Biochemist: The target is a chalcone isomerase family protein from Comamonadaceae: MAGEGVLRFLGFEIYRARLWVQPGFDADNYTAQPLALELTYQRNFTAEAIAKRSIEEMRRVGSFTPQQATGWQQALQAALPDVKPGDRLLGLYQPGAGAVFKMGGRVVGEVPDAEFSRLFFGIWLSPQTSEPGLRQALIAMTRPAGQP

The starting antibody Fv has heavy (HC) and light (LC) chains, each numbered sequentially: VH: EVKLHQSGAELVNPGASVKISCKAPGYLFTANYMEWVKQRPGHGLEWIGEIDPRYGEANYNEKFKDKATFTADTSSNTAYMQLSSLTSDDSAVYYCAKAKLRYWGQGTTVTVSS VL: DIELTQSPSSMYASLGERVTITCKASQDIIAFMNWFQQKPGKSPKTLIYHADILKDGVPSRFSGSGSGQDYSLIISSLEFEDMGIYYCLQNSVLPLTFGGGTKLELK

The two are predicted to dock like this:
């Protein structure tokens, strides 16, 4: 495990996030390496709400067309379940292949698009993330103590 | 079921070049990387490399860096691998595959005459 | 490069028998292990991806497990159509690498 952090909005916990990477992971080049990101939700959200917010956050990471946005939002909404407090959603990123989503050890959906998945996991791992504190917490174990 | 269609068998002279094609469904072709694999009897399977067909960027296995060249044509949903300076060691079945080898083509046999 | 040590290299098994094939990676590949079957003269057919996800259309008697460096393919009850060569593949780190294969023959 490379790190763990909590996303809050207006003082309320939204989810707890955990990042899993292989030895030698380089956070500055996360898009070239596989990873797993687990979100433990603390609130109810629909798949539609999660997908819409995800597309909005991906705009901070990179550029894409309105057609890509519409298609990716629909694909992500179809791939995700609605979530409730305590639900654990695992996202698997494979460079050049796409994203796979698991809950309870079972695949609940996938988006087999390499560009989507790079931008999607950039929500948490890009330097342009809206939550730089969460990013730092997630990658905390990827560097030895006293190294940048 | 996903189908990748490769070009037919090739019989070629030593020192020549050959170009193998692989066509994928349009929804899959640009979505993820195209992979290329070599299989020789008694030598197992070897990953040659991959191409991102959207941007034309490729990653080659160092063993094949001077042997193989990848291209992709998004207008025809077809990827190509060119093999150059052929020798008998290049006689093999070559596969294309998508999504880090999740979907496989039918294979293309290349025979380099002696 | 990540080396995959696949065992056994060949085996004989009876119909209905439980078959286990193993694959050990030279480093942690965080479950980016895949299994495919190849019958003579045919292209590979993916059975399992990401260590334990059964590809659509693959019979439920196939399963995969493992984590870290150690992975297994299991056939719960061998059928005649399962004969062929089985390969493991890691798709975590470039270059992608394969196990040496396991030839499975009917006893």
């Amino acid at each position: 495990m490379a790190g763990e952090g909590v996303l809050r909005f207006l003082g309320f916990e939204i989810y707890r996030a955990r990042l899993w990477v292989q030895p030698g992971f380089d956070a500055d080049n996360y898009t070239a390496q596989p990873l797993a990101l687990e979100l433990t939700y603390q609130r109810n959200f629909t798949a539609e709400a999660i997908a819409k917010r995800s597309i909005e956050e991906m705009r901070r990471v990179g550029s894409f067309t309105p057609q890509q946005a519409t298609g990716w939002q629909q694909a992500l909404q179809a791939a995700l379940p609605d979530v409730k407090p305590g639900d654990r959603l695992l996202g698997l990123y494979q460079p050049g292949a796409g994203a796979v989503f698991k809950m309870g050890g079972r695949v609940v959906g996938e988006v087999p698009d390499a560009e989507f998945s790079r931008l999607f996991f950039g929500i948490w791992l890009s330097p342009q993330t809206s939550e730089p504190g969460l990013r730092q917490a997630l990658i905390a174990m990827t560097r030895p103590a006293g190294q940048p | 079921e996903v189908k990748l269609h490769q070009s037919g068998a090739e019989l070629v002279n030593p020192g020549a070049s050959v170009k193998i094609s692989c066509k994928a469904p349009g929804y899959l072709f640009t979505a993820n990387y195209m992979e290329w694999v070599k299989q020789r009897p008694g030598h197992g399977l070897e990953w040659i490399g991959e191409i991102d067909p959207r941007y034309g960027e490729a990653n080659y296995n160092e063993k094949f860096k001077d042997k193989a060249t990848f291209t992709a044509d998004t207008s025809s949903n077809t990827a190509y691998m060119q093999l150059s300076s052929l020798t008998s060691d290049d006689s093999a079945v070559y596969y294309c595959a998508k999504a880090k080898l999740r979907y496989w083509g039918q294979g293309t046999t290349v025979t380099v005459s002696s | 490069d990540i080396e995959l040590t696949q065992s056994p290299s060949s085996m004989y098994a009876s119909l209905g028998e439980r078959v286990t094939i193993t694959c050990k990676a030279s480093q942690d590949i965080i479950a980016f292990m895949n299994w495919f079957q190849q019958k003579p003269g045919k292209s590979p057919k993916t059975l399992i991806y990401h260590a334990d996800i059964l590809k659509d259309g693959v019979p439920s008697r196939f399963s995969g497990s493992g984590s870290g460096q150690d992975y297994s393919l299991i056939i719960s009850s061998l059928e005649f159509e399962d004969m062929g060569i089985y390969y493991c593949l890691q798709n975590s780190v470039l270059p992608l690498t394969f196990g040496g294969g396991t030839k499975l023959e009917l006893k």

All structures and binding changes here are computed predictions, not laboratory measurements.

What happens with glutamine in place of HC Tyr55 and serine in place of LC Tyr49?

Structural biologist: The tyrosines hydrogen-bond to target Glu115 and Glu110, respectively. Predicted affinity decreases, so the starting design remains the current lead. Neither replacement keeps a steady contact, probably because shorter side chains cannot reach those carboxylates.

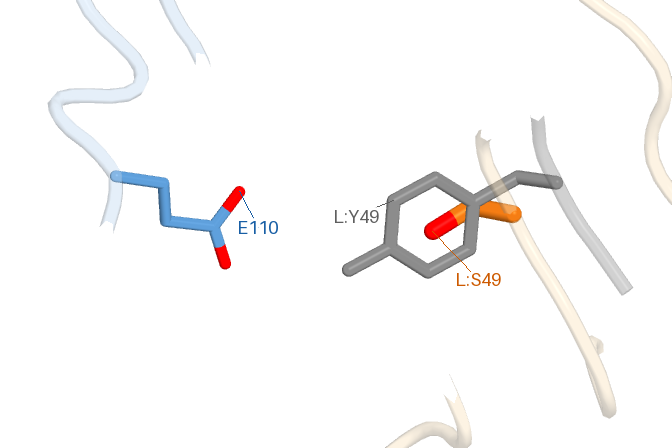
Serine (orange) in place of LC Tyr49 (gray), with target Glu110 (blue). Each close-up shows one of several predicted models, with close polar atoms joined by dashes; the text follows the consensus of the predictions, so the two can differ.

Biochemist: And tyrosine in place of both HC Ala31 and LC Ile30?

Structural biologist: The alanine makes a backbone-to-backbone hydrogen bond with target Ala114, while the isoleucine rests against target Val21 and Gln22. Predicted affinity decreases sharply, and the antibody cannot be placed reliably. Either ring might crowd its site.

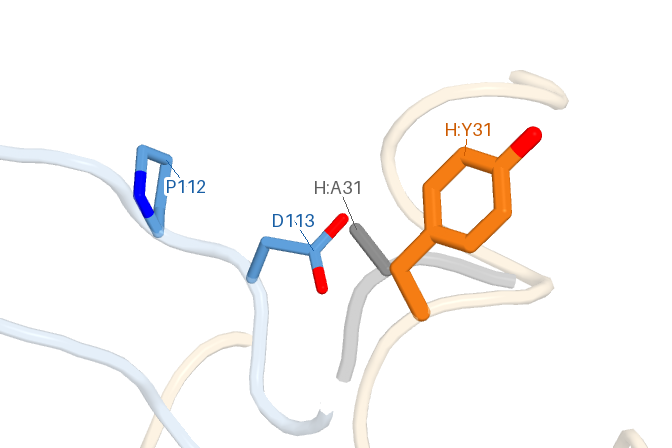
Tyrosine in place of HC Ala31, overlaid on the earlier pose, with target Pro112 and Asp113.

Biochemist: What about tryptophan in place of HC Tyr33?

Structural biologist: The tyrosine lies against target Gly96, their backbones hydrogen-bonded. Predicted affinity increases, making this the current lead. Tryptophan keeps the same contacts, so they don't explain the gain, though a broader ring may cover the glycine better.

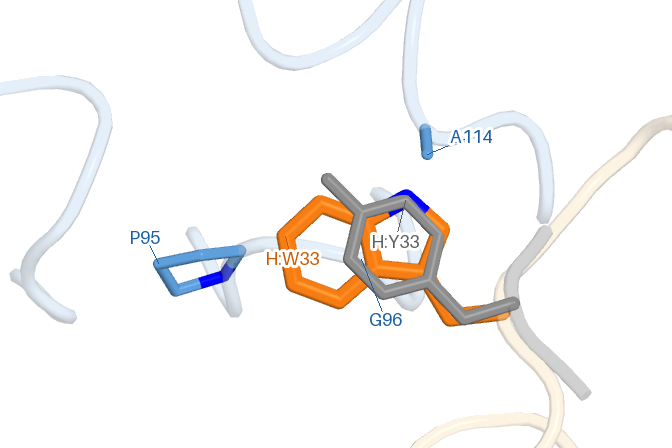
Tryptophan in place of HC Tyr33, with target Pro95, Gly96 and Ala114.

Biochemist: Tyrosine in place of LC Phe32, with serine in place of LC Tyr49?

Structural biologist: The phenylalanine contacts target Pro34, Tyr93 and Gln94; LC Tyr49 now just grazes target Val100 and Glu110. By the model, this variant is far less likely to bind, and its placement is uncertain. The added hydroxyl may fit poorly, but the serine could also be responsible.

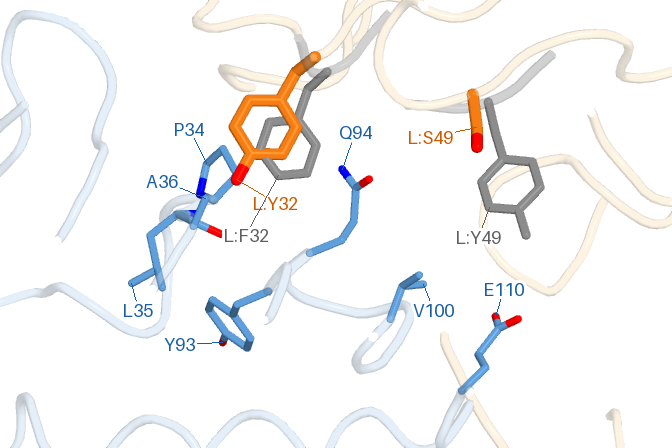
Tyrosine in place of LC Phe32 and serine in place of LC Tyr49, overlaid on the earlier pose, with target Pro34, Gln94 and Glu110.

Biochemist: How about leucine in place of HC Asn32 and arginine in place of LC Val93?

Structural biologist: The asparagine sits against target Ala97, and the valine brushes target Gln22. This step is predicted to be helpful, and both substitutions join the current lead. Leucine contacts target Ala97 and Pro112, while arginine hydrogen-bonds to the backbone of target Pro23. Nearby, HC Trp33 gains contact with target Pro95, and the LC Asp28 backbone bonds to target Gln22. Nonpolar packing, the new hydrogen bonds or both could account for it.

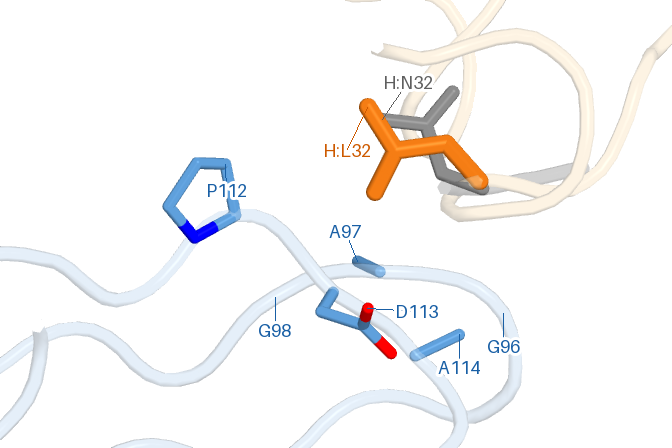
Leucine in place of HC Asn32, with target Ala97 and Pro112.

Biochemist: Methionine in place of LC Ser92?

Structural biologist: The serine hydrogen-bonds to target Gln22. Replacing it is predicted to be harmful. Methionine leans on target Gln22 and Pro34, but that bond disappears, as does the one from LC Asp28. The glutamine's amide seems to prefer a small polar partner.

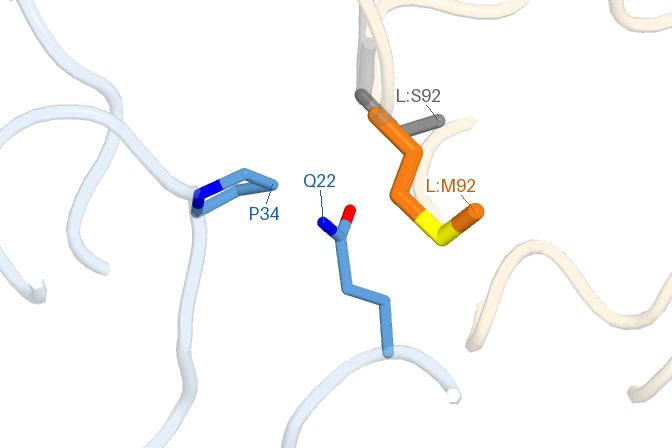
Methionine in place of LC Ser92, with target Gln22 and Pro34.

Biochemist: What of aspartate in place of LC Ser92, plus methionine in place of LC Ile29?

Structural biologist: Both original residues meet target Gln22, the isoleucine only faintly. Predicted affinity decreases greatly. The antibody shifts, methionine finds no steady partner, and aspartate only skims target Gln22 and Pro34. LC Asp28 and Arg93 lose their hydrogen bonds too. Removing the serine hydroxyl may again unsettle this loop, though methionine's share is unknown.

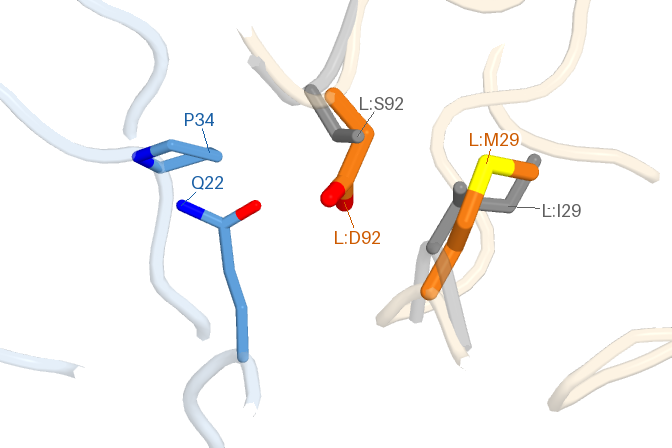
Aspartate in place of LC Ser92 and methionine in place of LC Ile29, with target Gln22 and Pro34.

Biochemist: And isoleucine in place of LC Phe32?

Structural biologist: The ring lies against target Pro34 and Gln94. The model makes this variant much less likely to bind. Isoleucine keeps both contacts, but the antibody moves, and the LC Asn91 backbone loses its bond to target Gln94. Altered packing may be the cause.

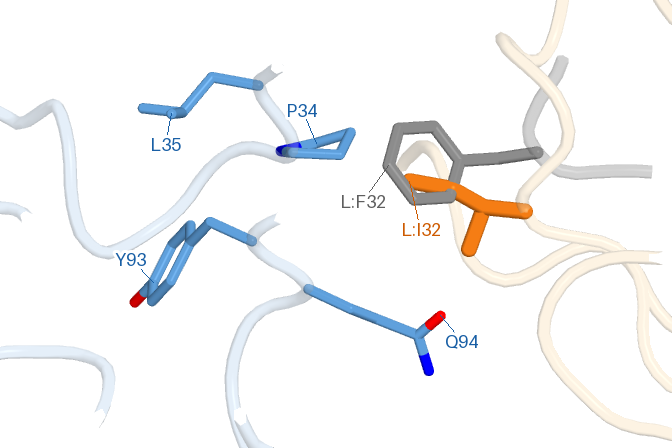
Isoleucine in place of LC Phe32, with target Pro34 and Gln94.

Biochemist: Lysine in place of HC Ala31, together with valine in place of LC Phe32?

Structural biologist: The alanine now touches target Asp113 besides bonding to Ala114; the phenylalanine still meets target Pro34 and Gln94. Predicted affinity increases, and the current lead takes both substitutions. Those contacts persist, LC Ile30 trades target Gln22 for Pro34, and LC Ser92 adds a backbone bond to target Gln22, although two hydrogen bonds vanish elsewhere. Lysine may suit the acidic surroundings, but no salt bridge appears, and neither substitution is isolated. The contacts don't explain why valine is accommodated when isoleucine is not.

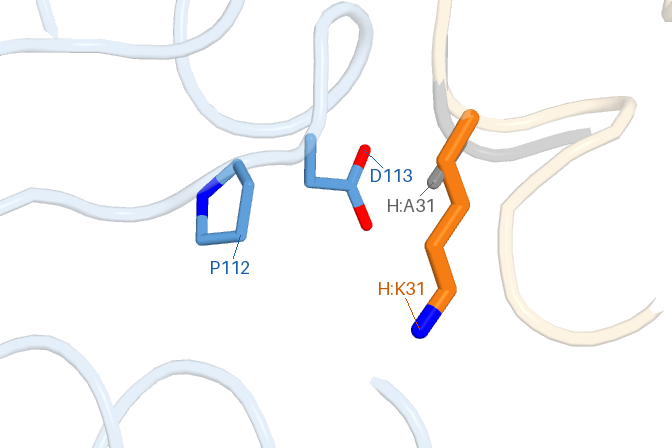
Lysine in place of HC Ala31, with target Pro112 and Asp113.

Biochemist: What does aspartate in place of LC Asn91 do?

Structural biologist: The asparagine lightly touches target Pro34 and Gln94. Predicted affinity decreases, even though aspartate hydrogen-bonds to target Gln94. Partly burying a charge may cost more than the bond returns.

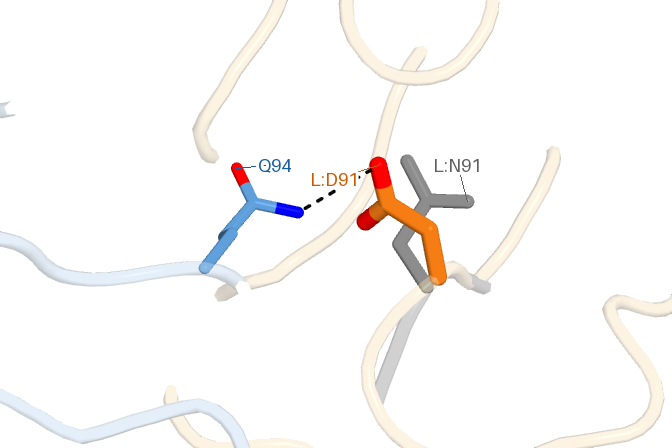
Aspartate in place of LC Asn91, with target Gln94.

Biochemist: Phenylalanine in place of HC Ala99?

Structural biologist: The alanine grazes target Gly96 and Ala97. The substitution is predicted to be harmless but no better, so it is not kept. The ring reaches target Pro112, apparently finding room without adding much.

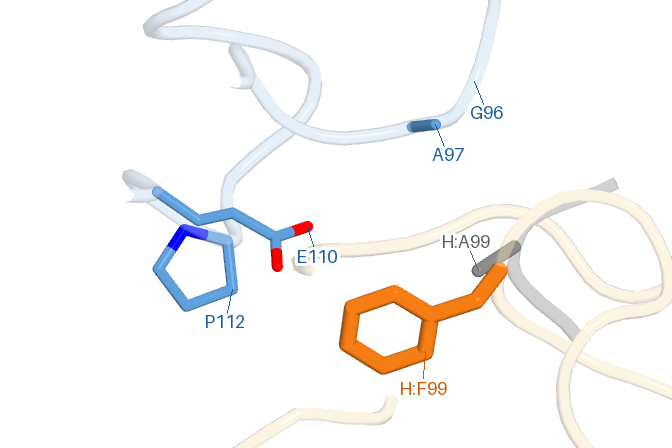
Phenylalanine in place of HC Ala99, with target Gly96, Ala97 and Pro112.

Biochemist: And serine in place of both HC Leu28 and LC Asn91?

Structural biologist: The leucine has no stable target contact, and the asparagine only its light ones. Predicted affinity is about unchanged, and the current lead stands. HC Ser28 stays unengaged, while LC Ser91 bonds to target Gln94. Tolerance of a neutral partner fits the idea that aspartate's charge is the difficulty.

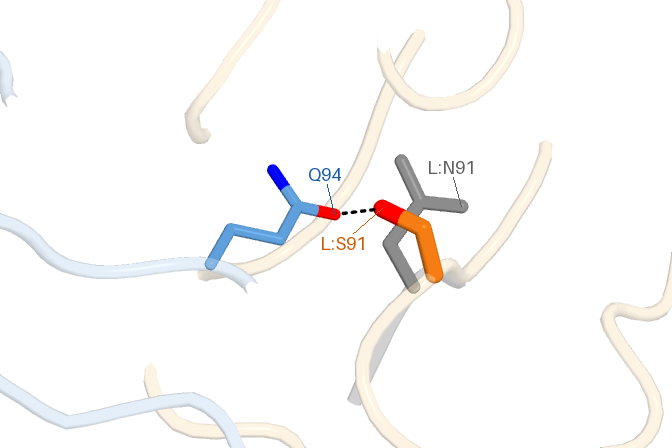
Serine in place of LC Asn91, with target Gln94.

Biochemist: Arginine in place of HC Lys31?

Structural biologist: The lysine contacts target Asp113 and bonds through its backbone to Ala114. By the model, binding is about equally likely, so lysine stays. Arginine adds a salt bridge to target Asp113, perhaps too exposed to water to matter.

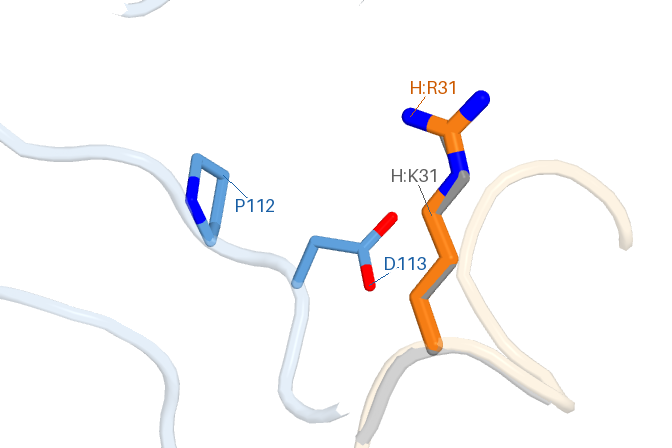
Arginine in place of HC Lys31, with target Pro112 and Asp113.

Biochemist: What about tyrosine back in place of HC Trp33?

Structural biologist: The tryptophan covers target Pro95 and Gly96. This step is predicted to be neutral, and tryptophan remains. Tyrosine loses the proline but keeps the glycine contact and backbone bond. Tryptophan's earlier advantage seems to depend on the surrounding design.

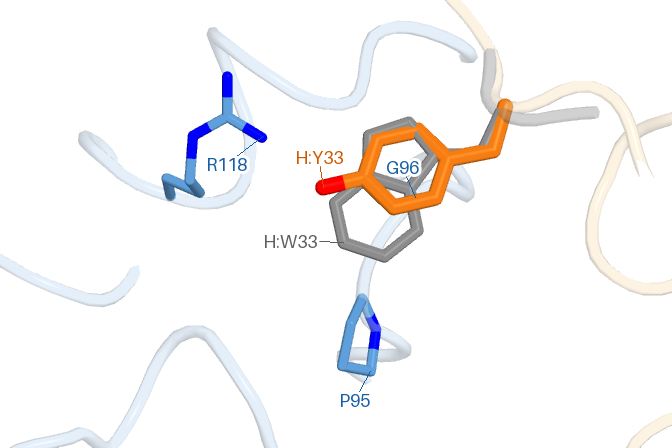
Tyrosine in place of HC Trp33, with target Pro95, Gly96 and Arg118.

Biochemist: Leucine in place of HC Lys31, with glutamate in place of LC Asp52?

Structural biologist: The lysine sits at target Asp113 and Ala114, and the aspartate forms a salt bridge with target Lys102. The pair is predicted to be very harmful, leaving no dependable binding arrangement. Losing a positive charge beside an acid, or lengthening one half of the bridge, could be to blame.

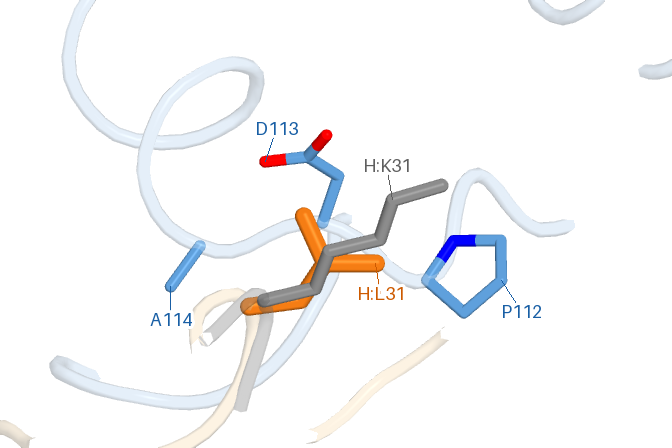
Leucine in place of HC Lys31, overlaid on the earlier pose, with target Pro112, Asp113 and Ala114.

Biochemist: And arginine in place of HC Lys100?

Structural biologist: The lysine rests on target Pro95. Predicted affinity holds roughly level, so lysine is retained. Arginine contacts target Gln94 instead, suggesting that either long, basic side chain can lie along this loop.

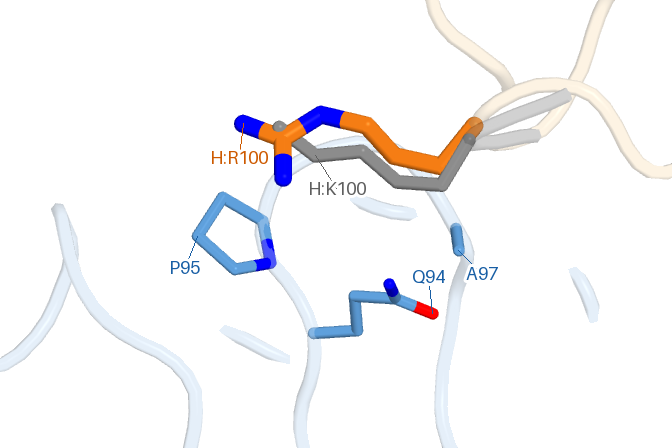
Arginine in place of HC Lys100, with target Gln94, Pro95 and Ala97.

Biochemist: Which design comes out best overall?

Structural biologist: The one carrying HC Lys31, Leu32 and Trp33 with LC Val32 and Arg93. Its interface is confidently modelled, and its predicted affinity is far above the start's: VH: EVKLHQSGAELVNPGASVKISCKAPGYLFTKLWMEWVKQRPGHGLEWIGEIDPRYGEANYNEKFKDKATFTADTSSNTAYMQLSSLTSDDSAVYYCAKAKLRYWGQGTTVTVSS VL: DIELTQSPSSMYASLGERVTITCKASQDIIAVMNWFQQKPGKSPKTLIYHADILKDGVPSRFSGSGSGQDYSLIISSLEFEDMGIYYCLQNSRLPLTFGGGTKLELK

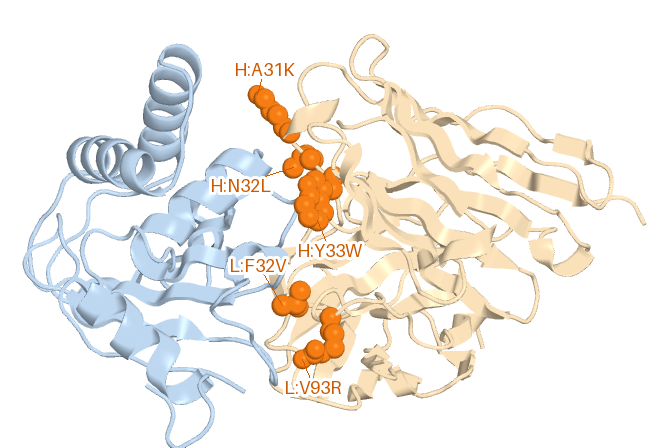
The whole final complex, with the target pale blue, the antibody pale orange and side chains that differ from the start as orange spheres.

Biochemist: So what does this target want from a binder?

Structural biologist: The predictions favor a heavy chain that holds target Gly96 and Ala114 through backbone hydrogen bonds, with an aromatic ring at HC 33, leucine at HC 32 and lysine or arginine at HC 31. Around target Gln22 and Pro23, they favor serine at LC 92 and arginine at LC 93. The gains involving HC 31, HC 32, LC 32 and LC 93 come from paired substitutions, so individual credit is uncertain.

The best design also keeps partners for the target's charges: HC Tyr55 for Glu115, HC Arg102 for Glu110 and LC Asp52 for Lys102.

The predictions argue against aspartate at LC 91 and against replacing LC Ser92. More tentatively, from paired steps, they disfavor tyrosine or leucine at HC 31 and serine at LC 49. LC 32, against target Pro34 and Gln94, needs particular care: phenylalanine fits, as does valine alongside HC Lys31, but being hydrophobic is not enough.